# Engineering a nanobody against an EfeO-type cupredoxin-like domain

The target is an EfeO-type cupredoxin-like domain-containing protein from Chromobacteriaceae.

Target sequence: MRTLLASALMVFAVSSYAADADSFTLNLTDKGFEPASLEVPAGKPFKVMVNNQTKKTAEFESKQLHKEKVVAAGKSVSVSFAALKAGTYNFVDEYNEDKAKGTIVAK

Starting nanobody sequence: EVQLVESGGGLVQPGRSLTLSCAASGFTIIDYIMGWYRQAPGKQRELVAAIRGGKTKYADSVKGRFTISRDNAKNSIYLQMNSLRPEDTALYYCAAQVPKTGRLYWGQGTQVTVSS

The two are predicted to dock like this:
């Protein structure tokens, strides 16, 4: 009698994930990023969910951190960051730099 | 300890309704931007609905069909999902955002499957 239940071992793979990095969010609105200043712990990797709440394509960009991600109108993307030294790091919406900009502050 | 516990997911036929619930503990939801995100297989997680201070926002794909609400006494948020479509099939996450810092806390997710 063959009773091999191939249990989905996804549970084991999930429990081995160290991907519980701190999460943060930026909401891009017609008035710019909210919040305009993210506070993150220095020395820890983290992720930022960028929610484009506008009707226009945007590009989250930080030249200092070598990050750029296009975010279609009404869509979200996740951006992963390595651990940062304490400091202030700039970002913009490349398509609207005058109005949509902000900082990541690692403390 | 911040905790978000979703419930109410399930398998439903197209055109039917579901209500998702999210009970929060370890913080008071009135001080946060509360929201629902979803992630379909092979897709990026996306914001579905958010509520702060009585103001709501919705993804265009769900506007008019989904309603986010808040019960401060129960420290809970809800997502009423009407006129469900197969495209709404996803793992739905409750999320809490600290307004000033952007810190985001996640629940474990509840599966919604819309299939005939």
């Amino acid at each position: 009698m063959r009773t091999l239940l191939a249990s989905a071992l996804m549970v084991f793979a999930v429990s081995s994930y160290a991907a519980d990095a701190d999460s943060f969010t930026l909401n891009l609105t017609d008035k710019g990023f909210e919040p305009a200043s993210l506070e993150v712990p220095a020395g820890k990797p983290f992720k930022v969910m960028v929610n484009n709440q506008t009707k226009k394509t945007a590009e989250f960009e930080s030249k200092q951190l070598h990050k750029e991600k296009v975010v279609a109108a009404g869509k979200s993307v996740s951006v992963s960051f390595a651990a940062l030294k304490a400091g202030t790091y700039n970002f913009v919406d490349e398509y609207n730099e005058d109005k949509a900009k902000g900082t990541i502050v690692a403390k | 300890e911040v905790q978000l516990v979703e419930s109410g997911g399930g398998l439903v036929q197209p055109g039917r309704s579901l209500t998702l619930s999210c009970a929060a503990s370890g913080f008071t939801i009135i001080d946060y931007i509360m929201g629902w995100y979803r992630q379909a297989p092979g897709k990026q997680r996306e914001l579905v609905a958010a509520i702060r201070g009585g103001k709501t926002k919705y993804a265009d794909s769900v506007k008019g069909r989904f309603t986010i609400s808040r019960d401060n006494a129960k420290n809970s948020i809800y997502l009423q999902m009407n006129s469900l479509r197969p495209e709404d099939t996803a793992l739905y996450y409750c999320a809490a955002q600290v307004p000033k810092t952007g810190r985001l806390y996640w629940g474990q997710g509840t599966q919604v499957t819309v299939s005939s």

Every structure and every statement about binding here comes from prediction, not measurement.

## The CDR3 loop

Trial 1 makes G102R/L104F in the binder's CDR3 (numbering is sequential along each chain). G102 and L104 form backbone-to-backbone hydrogen bonds with target strand residues T25 and S23, respectively, and L104 lies against S23, F24 and T25. With this pair, predicted affinity falls sharply. The variant cannot be placed reliably on the target. Larger side chains may disrupt the backbone pairing, though neither can be blamed alone. The starting design remains the parent sequence, the best so far, on which each trial builds.

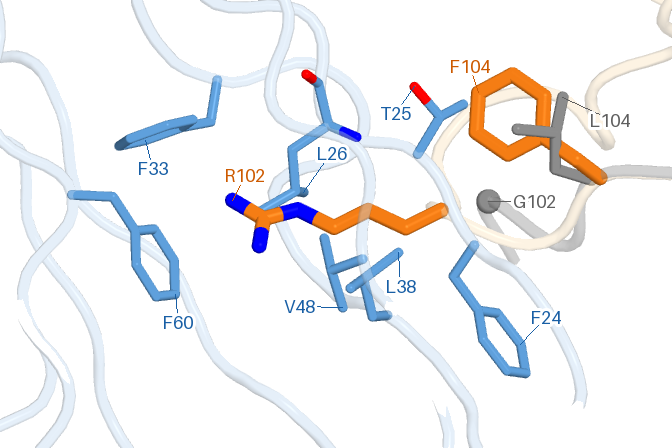
G102R/L104F is overlaid on the earlier pose near target F24, T25 and L38, with old side chains gray, new ones orange and target residues blue. These views use one predicted model apiece and draw its polar contacts as dashes; the discussion ignores those that don't recur across predictions.

Trial 2 makes Q97N/T101L. Binder Q97 rests on target T25 and hydrogen-bonds to N27, while binder T101 packs against target E39 and pairs with its backbone. Once both substitutions are present, predicted affinity is much lower. No dependable pose emerges; the shorter asparagine may fail to reach its partner, or leucine may fit poorly.

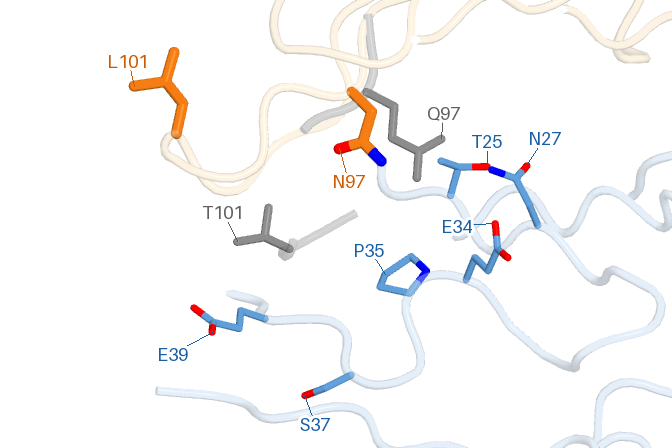
Q97N/T101L is overlaid on the earlier pose near target T25, N27 and E39.

Trial 3, P99L, replaces a binder proline that only grazes target P35. The variant is predicted to associate less readily than the parent sequence. Its placement is uncertain, but proline restricts the backbone and may help shape CDR3.

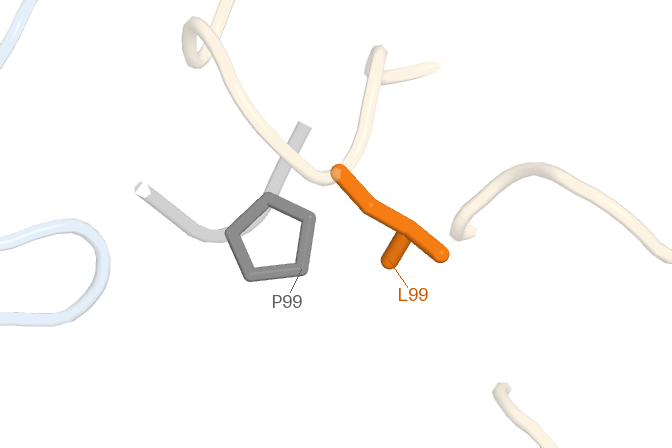
P99L is shown with no target residue close enough to draw.

## CDR2 alongside CDR3

Trial 4 makes K55S/K100R. Binder K55, in CDR2, has no lasting target contact, and K100 brushes target P35 and S37. With these changes predicted affinity rises, and the variant becomes the parent sequence. S55 still has no steady partner, while R100 forms a salt bridge with target E39. Arginine's long reach and broad charged group suit a carboxylate, but the trial does not separate the two substitutions.

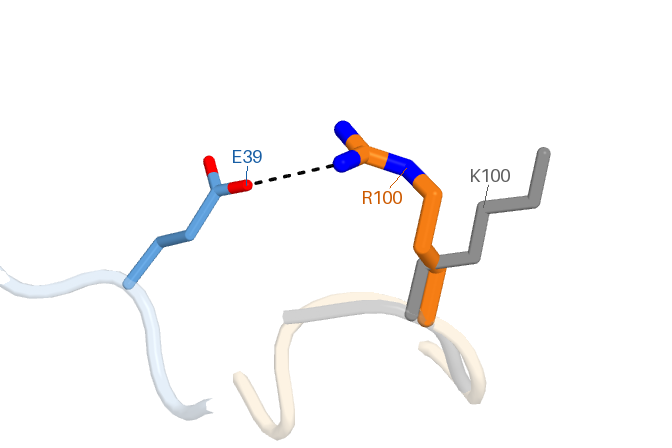
K100R is shown beside target E39.

Trial 5 makes R52E/L104F. Binder R52, in CDR2, has no consistent partner, whereas L104 lies along target S23 to T25. Once the pair is in place, expected affinity is far lower, and no reliable pose is found. L104F also appears in trial 1, which casts suspicion on the bulky ring without excluding an effect of the charge reversal.

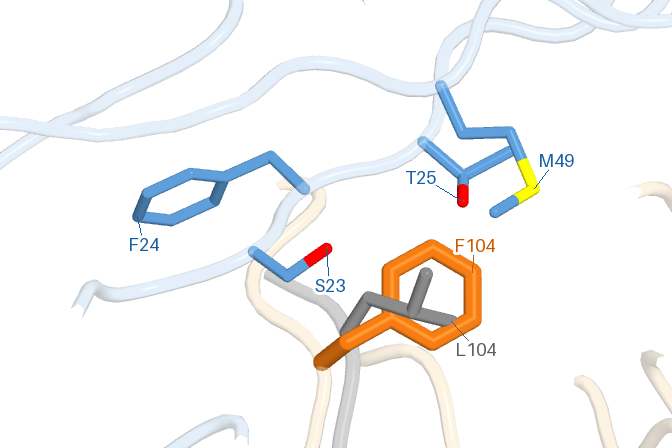
L104F is shown with target S23, F24, T25 and M49.

Trial 6 makes K57R/T101V. Binder K57, in CDR2, skims target loop residue Q53, and T101 holds target E39. This variant is modelled to associate less readily than the parent sequence. R57 packs against Q53 and hydrogen-bonds to it, but V101 loses the backbone bond to E39, and the R100 salt bridge disappears. The losses in CDR3 plausibly outweigh the new CDR2 contacts.

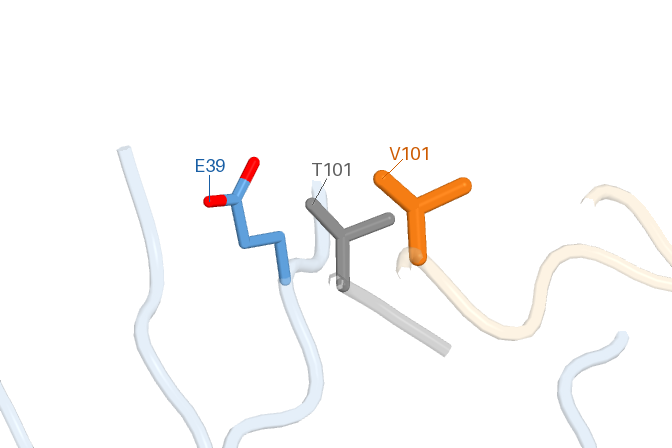
T101V is shown beside target E39.

Trial 7, T101H/G102Q, changes the binder neighbours that pair with the backbone of target E39 and T25. So modified, the binder loses much of its predicted affinity. It has no trustworthy pose, perhaps because this closely fitted stretch cannot accommodate larger side chains.

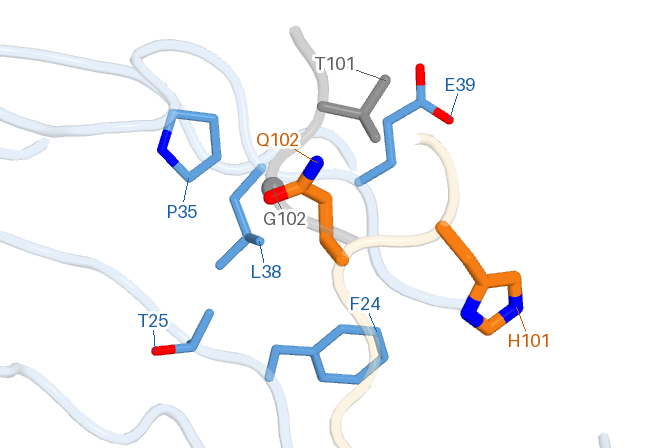
T101H/G102Q is shown with target F24, T25, L38 and E39.

Trial 8 makes K57Y, replacing the CDR2 lysine that lightly touches target Q53. Once tyrosine is in the sequence, predicted affinity is much higher, and K57Y joins K55S/K100R in the parent sequence. Y57 packs against Q53. A flat, rigid ring probably gives the glutamine a better resting surface than a flexible lysine does.

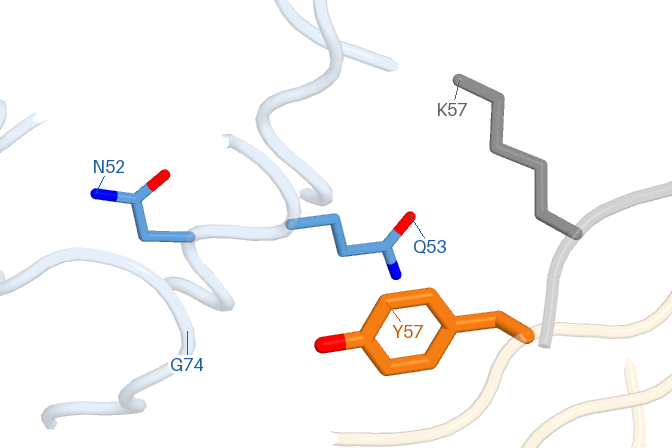
K57Y is shown with target N52, Q53 and G74.

## The target's acidic residues D22 and E39

Trial 9 makes R100N/R103A. Binder R100 forms a salt bridge with target E39; R103 forms another with target D22 and lies against D22 and F24. The variant is predicted to associate far less readily than the parent sequence, and its position on the target is unresolved. Lost charge pairing is a reasonable explanation, although the share of each arginine is unclear.

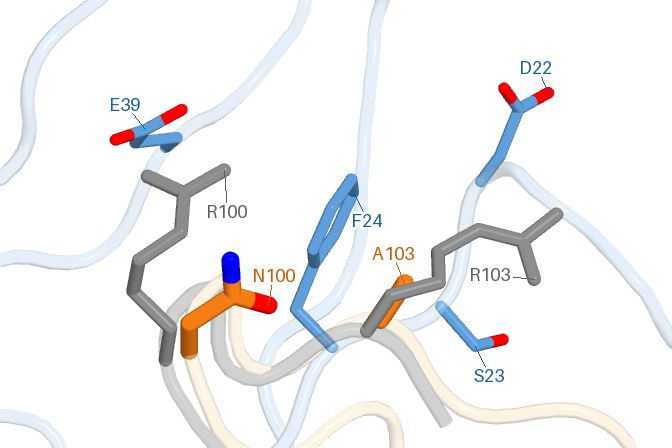
R100N/R103A is shown with target D22, S23, F24 and E39.

Trial 10, R103Y, changes only the binder arginine facing target D22 and F24. Through this substitution, computed affinity drops steeply. Y103 still packs against both residues and hydrogen-bonds to D22, and binder Q44 and W106 gain packing on target V77 and S23, respectively. The salt bridge is gone, however, suggesting that neutral contacts cannot replace the positive charge.

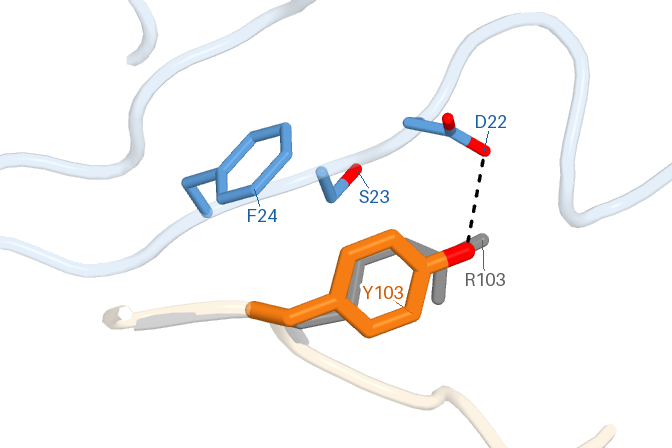
R103Y is shown with target D22, S23 and F24.

## CDR2 and the target's Q53 loop

Trial 11, Y57D, exchanges the binder ring on target Q53 for a short acidic side chain. With aspartate present, predicted affinity is much lower. D57 still contacts Q53, but the salt bridge between binder framework residue E46 and target K75 is lost. The smaller surface or added charge may shift how the binder sits.

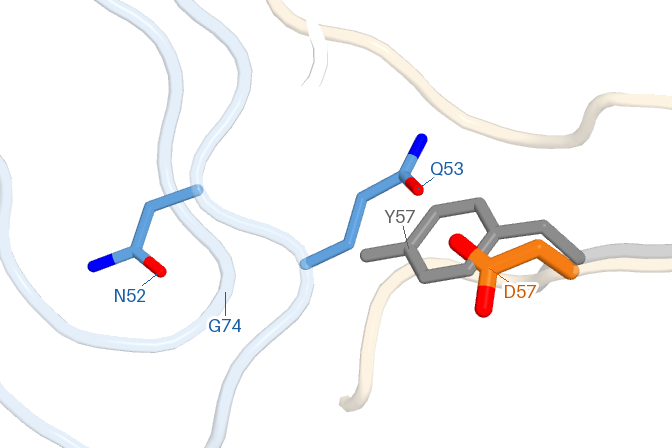
Y57D is shown with target N52, Q53 and G74.

Trial 12, Y57T, puts a small, neutral, polar residue in place of the same ring. The variant is expected to associate less readily than the parent sequence. T57 also packs against target Q53, but probably offers less surface than tyrosine.

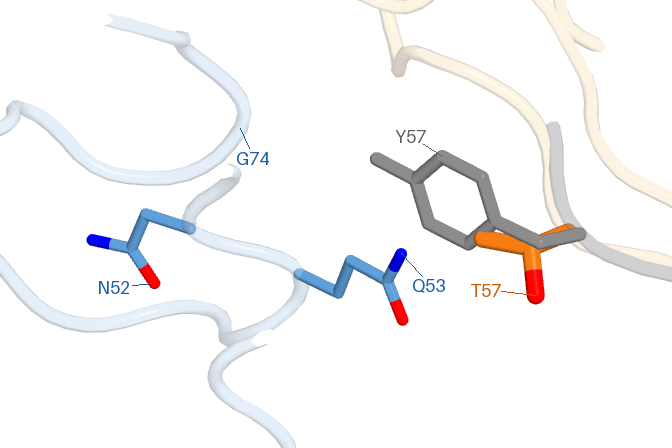
Y57T is shown with target N52, Q53 and G74.

## Around the target's E39 and Q53

Trial 13, R100K, restores the original lysine where the binder's arginine pairs with target E39. After this change predicted affinity holds about steady, and the parent sequence keeps R100. K100 loses the salt bridge and merely brushes target P35 and S37. The bridge therefore seems dispensable, at least with Y57 present, and cannot safely be credited with the gain in trial 4.

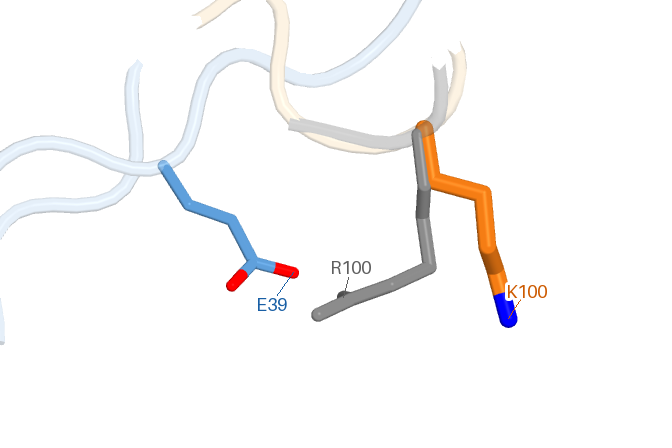
R100K is shown beside target E39.

Trial 14 makes T101F/G102Q at the binder positions whose backbone bonds to target E39 and T25. Once both are in the sequence, modelled affinity is far lower. As in trial 7, no convincing pose results. Crowding is again plausible, but both trials combine G102Q with a large residue at 101, so the cause is not isolated.

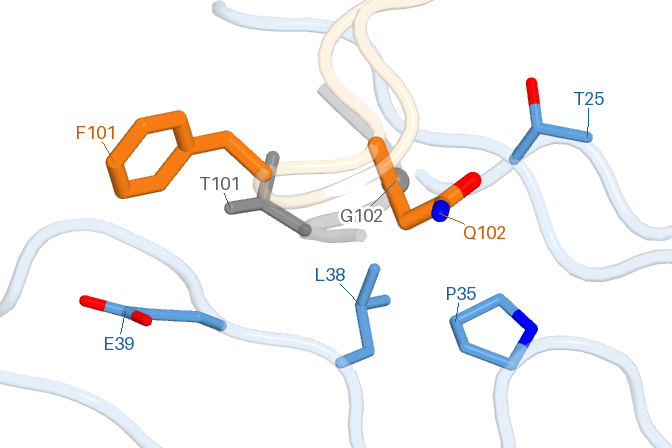
T101F/G102Q is shown with target T25, P35, L38 and E39.

Trial 15, Y57L/R100K, changes the binder's ring on target Q53 and its arginine at target E39. The variant is predicted to associate much less readily than the parent sequence. L57 still packs against Q53, K100 gives up the salt bridge, and binder W106 gains packing on target S23. Since R100K alone changes little, Y57L is the likely cause. Hydrophobicity seems no substitute for tyrosine's flat ring and hydroxyl, though the contacts do not explain why threonine costs less.

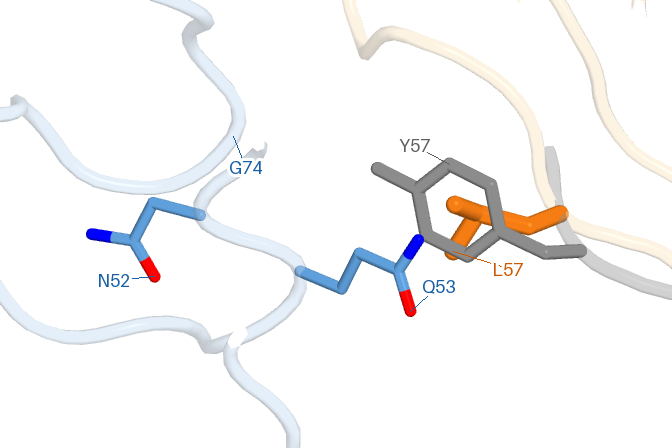
Y57L is shown with target N52, Q53 and G74.

## The centre of CDR3

Trial 16, T101A, trims the binder threonine that lies against target E39 and bonds to its backbone. With this single change, predicted affinity falls sharply. A101 loses the hydrogen bond and only grazes target F24, L38 and E39, while binder L104 stops packing on target T25. Valine loses the same bond in trial 6, so threonine's hydroxyl, as well as its shape, may help position the backbone.

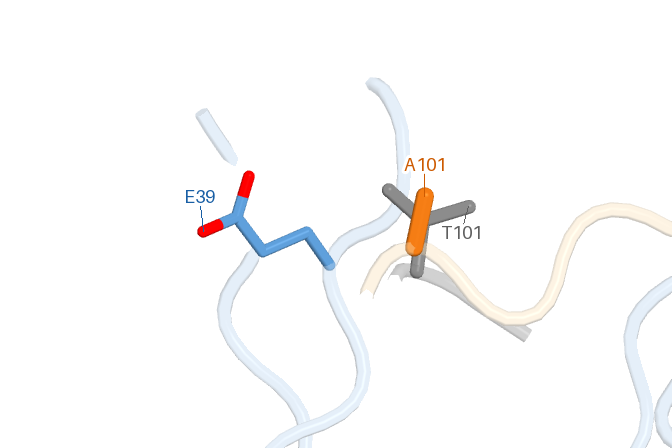
T101A is shown beside target E39.

Trial 17, R103I, places a branched hydrocarbon where the binder's arginine meets target D22 and F24. Once isoleucine is present, expected affinity is much lower, and the binder cannot be placed with confidence. Like tyrosine, isoleucine offers D22 no counter-charge, which supports the inference from trial 10.

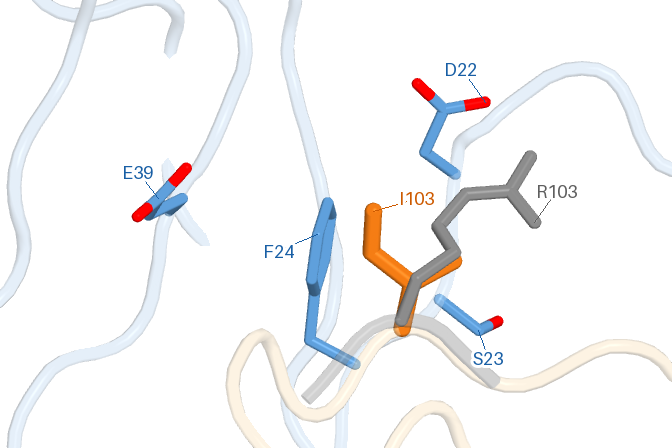
R103I is overlaid on the earlier pose near target D22, S23, F24 and E39.

Trial 18, T101V/R103G, alters the binder residues that hold target E39 and D22, respectively. The variant is computed to associate far less readily than the parent sequence. There is no reliable pose to inspect, but the result fits the sensitivity of each position when changed alone.

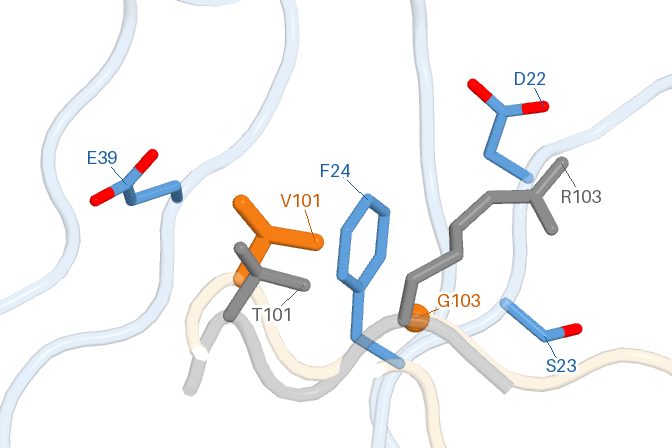
T101V/R103G is overlaid on the earlier pose near target D22, S23, F24 and E39.

Trial 19, P99W, replaces the binder proline that skims target P35. With tryptophan here, predicted affinity falls. W99 makes the same glancing contact, so the contacts do not explain the loss. As with P99L, a less constrained loop is a possible cause.

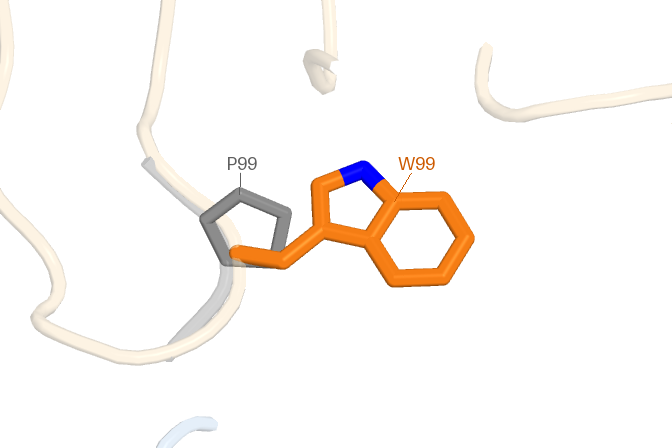
P99W is shown with no target residue near enough to draw.

## The whole interface

The best design overall comes from trial 8 and carries K55S/K57Y/K100R. It is predicted to bind much more strongly than the starting nanobody, and its interface is modelled with moderate confidence.

Final sequence: EVQLVESGGGLVQPGRSLTLSCAASGFTIIDYIMGWYRQAPGKQRELVAAIRGGSTYYADSVKGRFTISRDNAKNSIYLQMNSLRPEDTALYYCAAQVPRTGRLYWGQGTQVTVSS

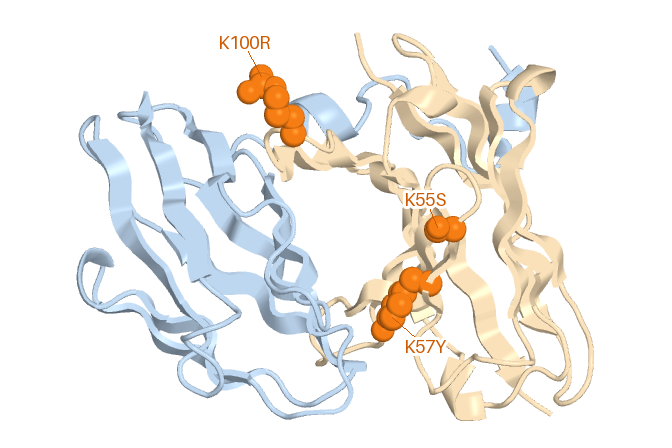
The final complex shows the target in pale blue and the binder in pale orange, with the K55S/K57Y/K100R side chains as orange spheres.

The modelled interface includes framework residues that no trial tests. Binder Y37, R45 and W106 lie against target M49, Y37 and L47 meet target N51, and E46 pairs with target K75. Binder D60 forms a salt bridge with the target's K55, which also sits near the like charge of binder K63.

The predictions favor a CDR3 that pairs its backbone with target S23, T25 and E39, with threonine at binder position 101, a positively charged arginine at 103 facing target D22, and proline at 99. They also support keeping Q97, the small G102 and the aliphatic L104, although these are changed only in pairs. In CDR2 they favor tyrosine at 57 against target Q53. Binder position 100 accepts arginine or lysine, and the contribution of S55 is unresolved. The changes they disfavor are removing the charge at 103, trimming T101, adding bulk along the paired backbone, and exchanging Y57 for a small, charged or aliphatic side chain.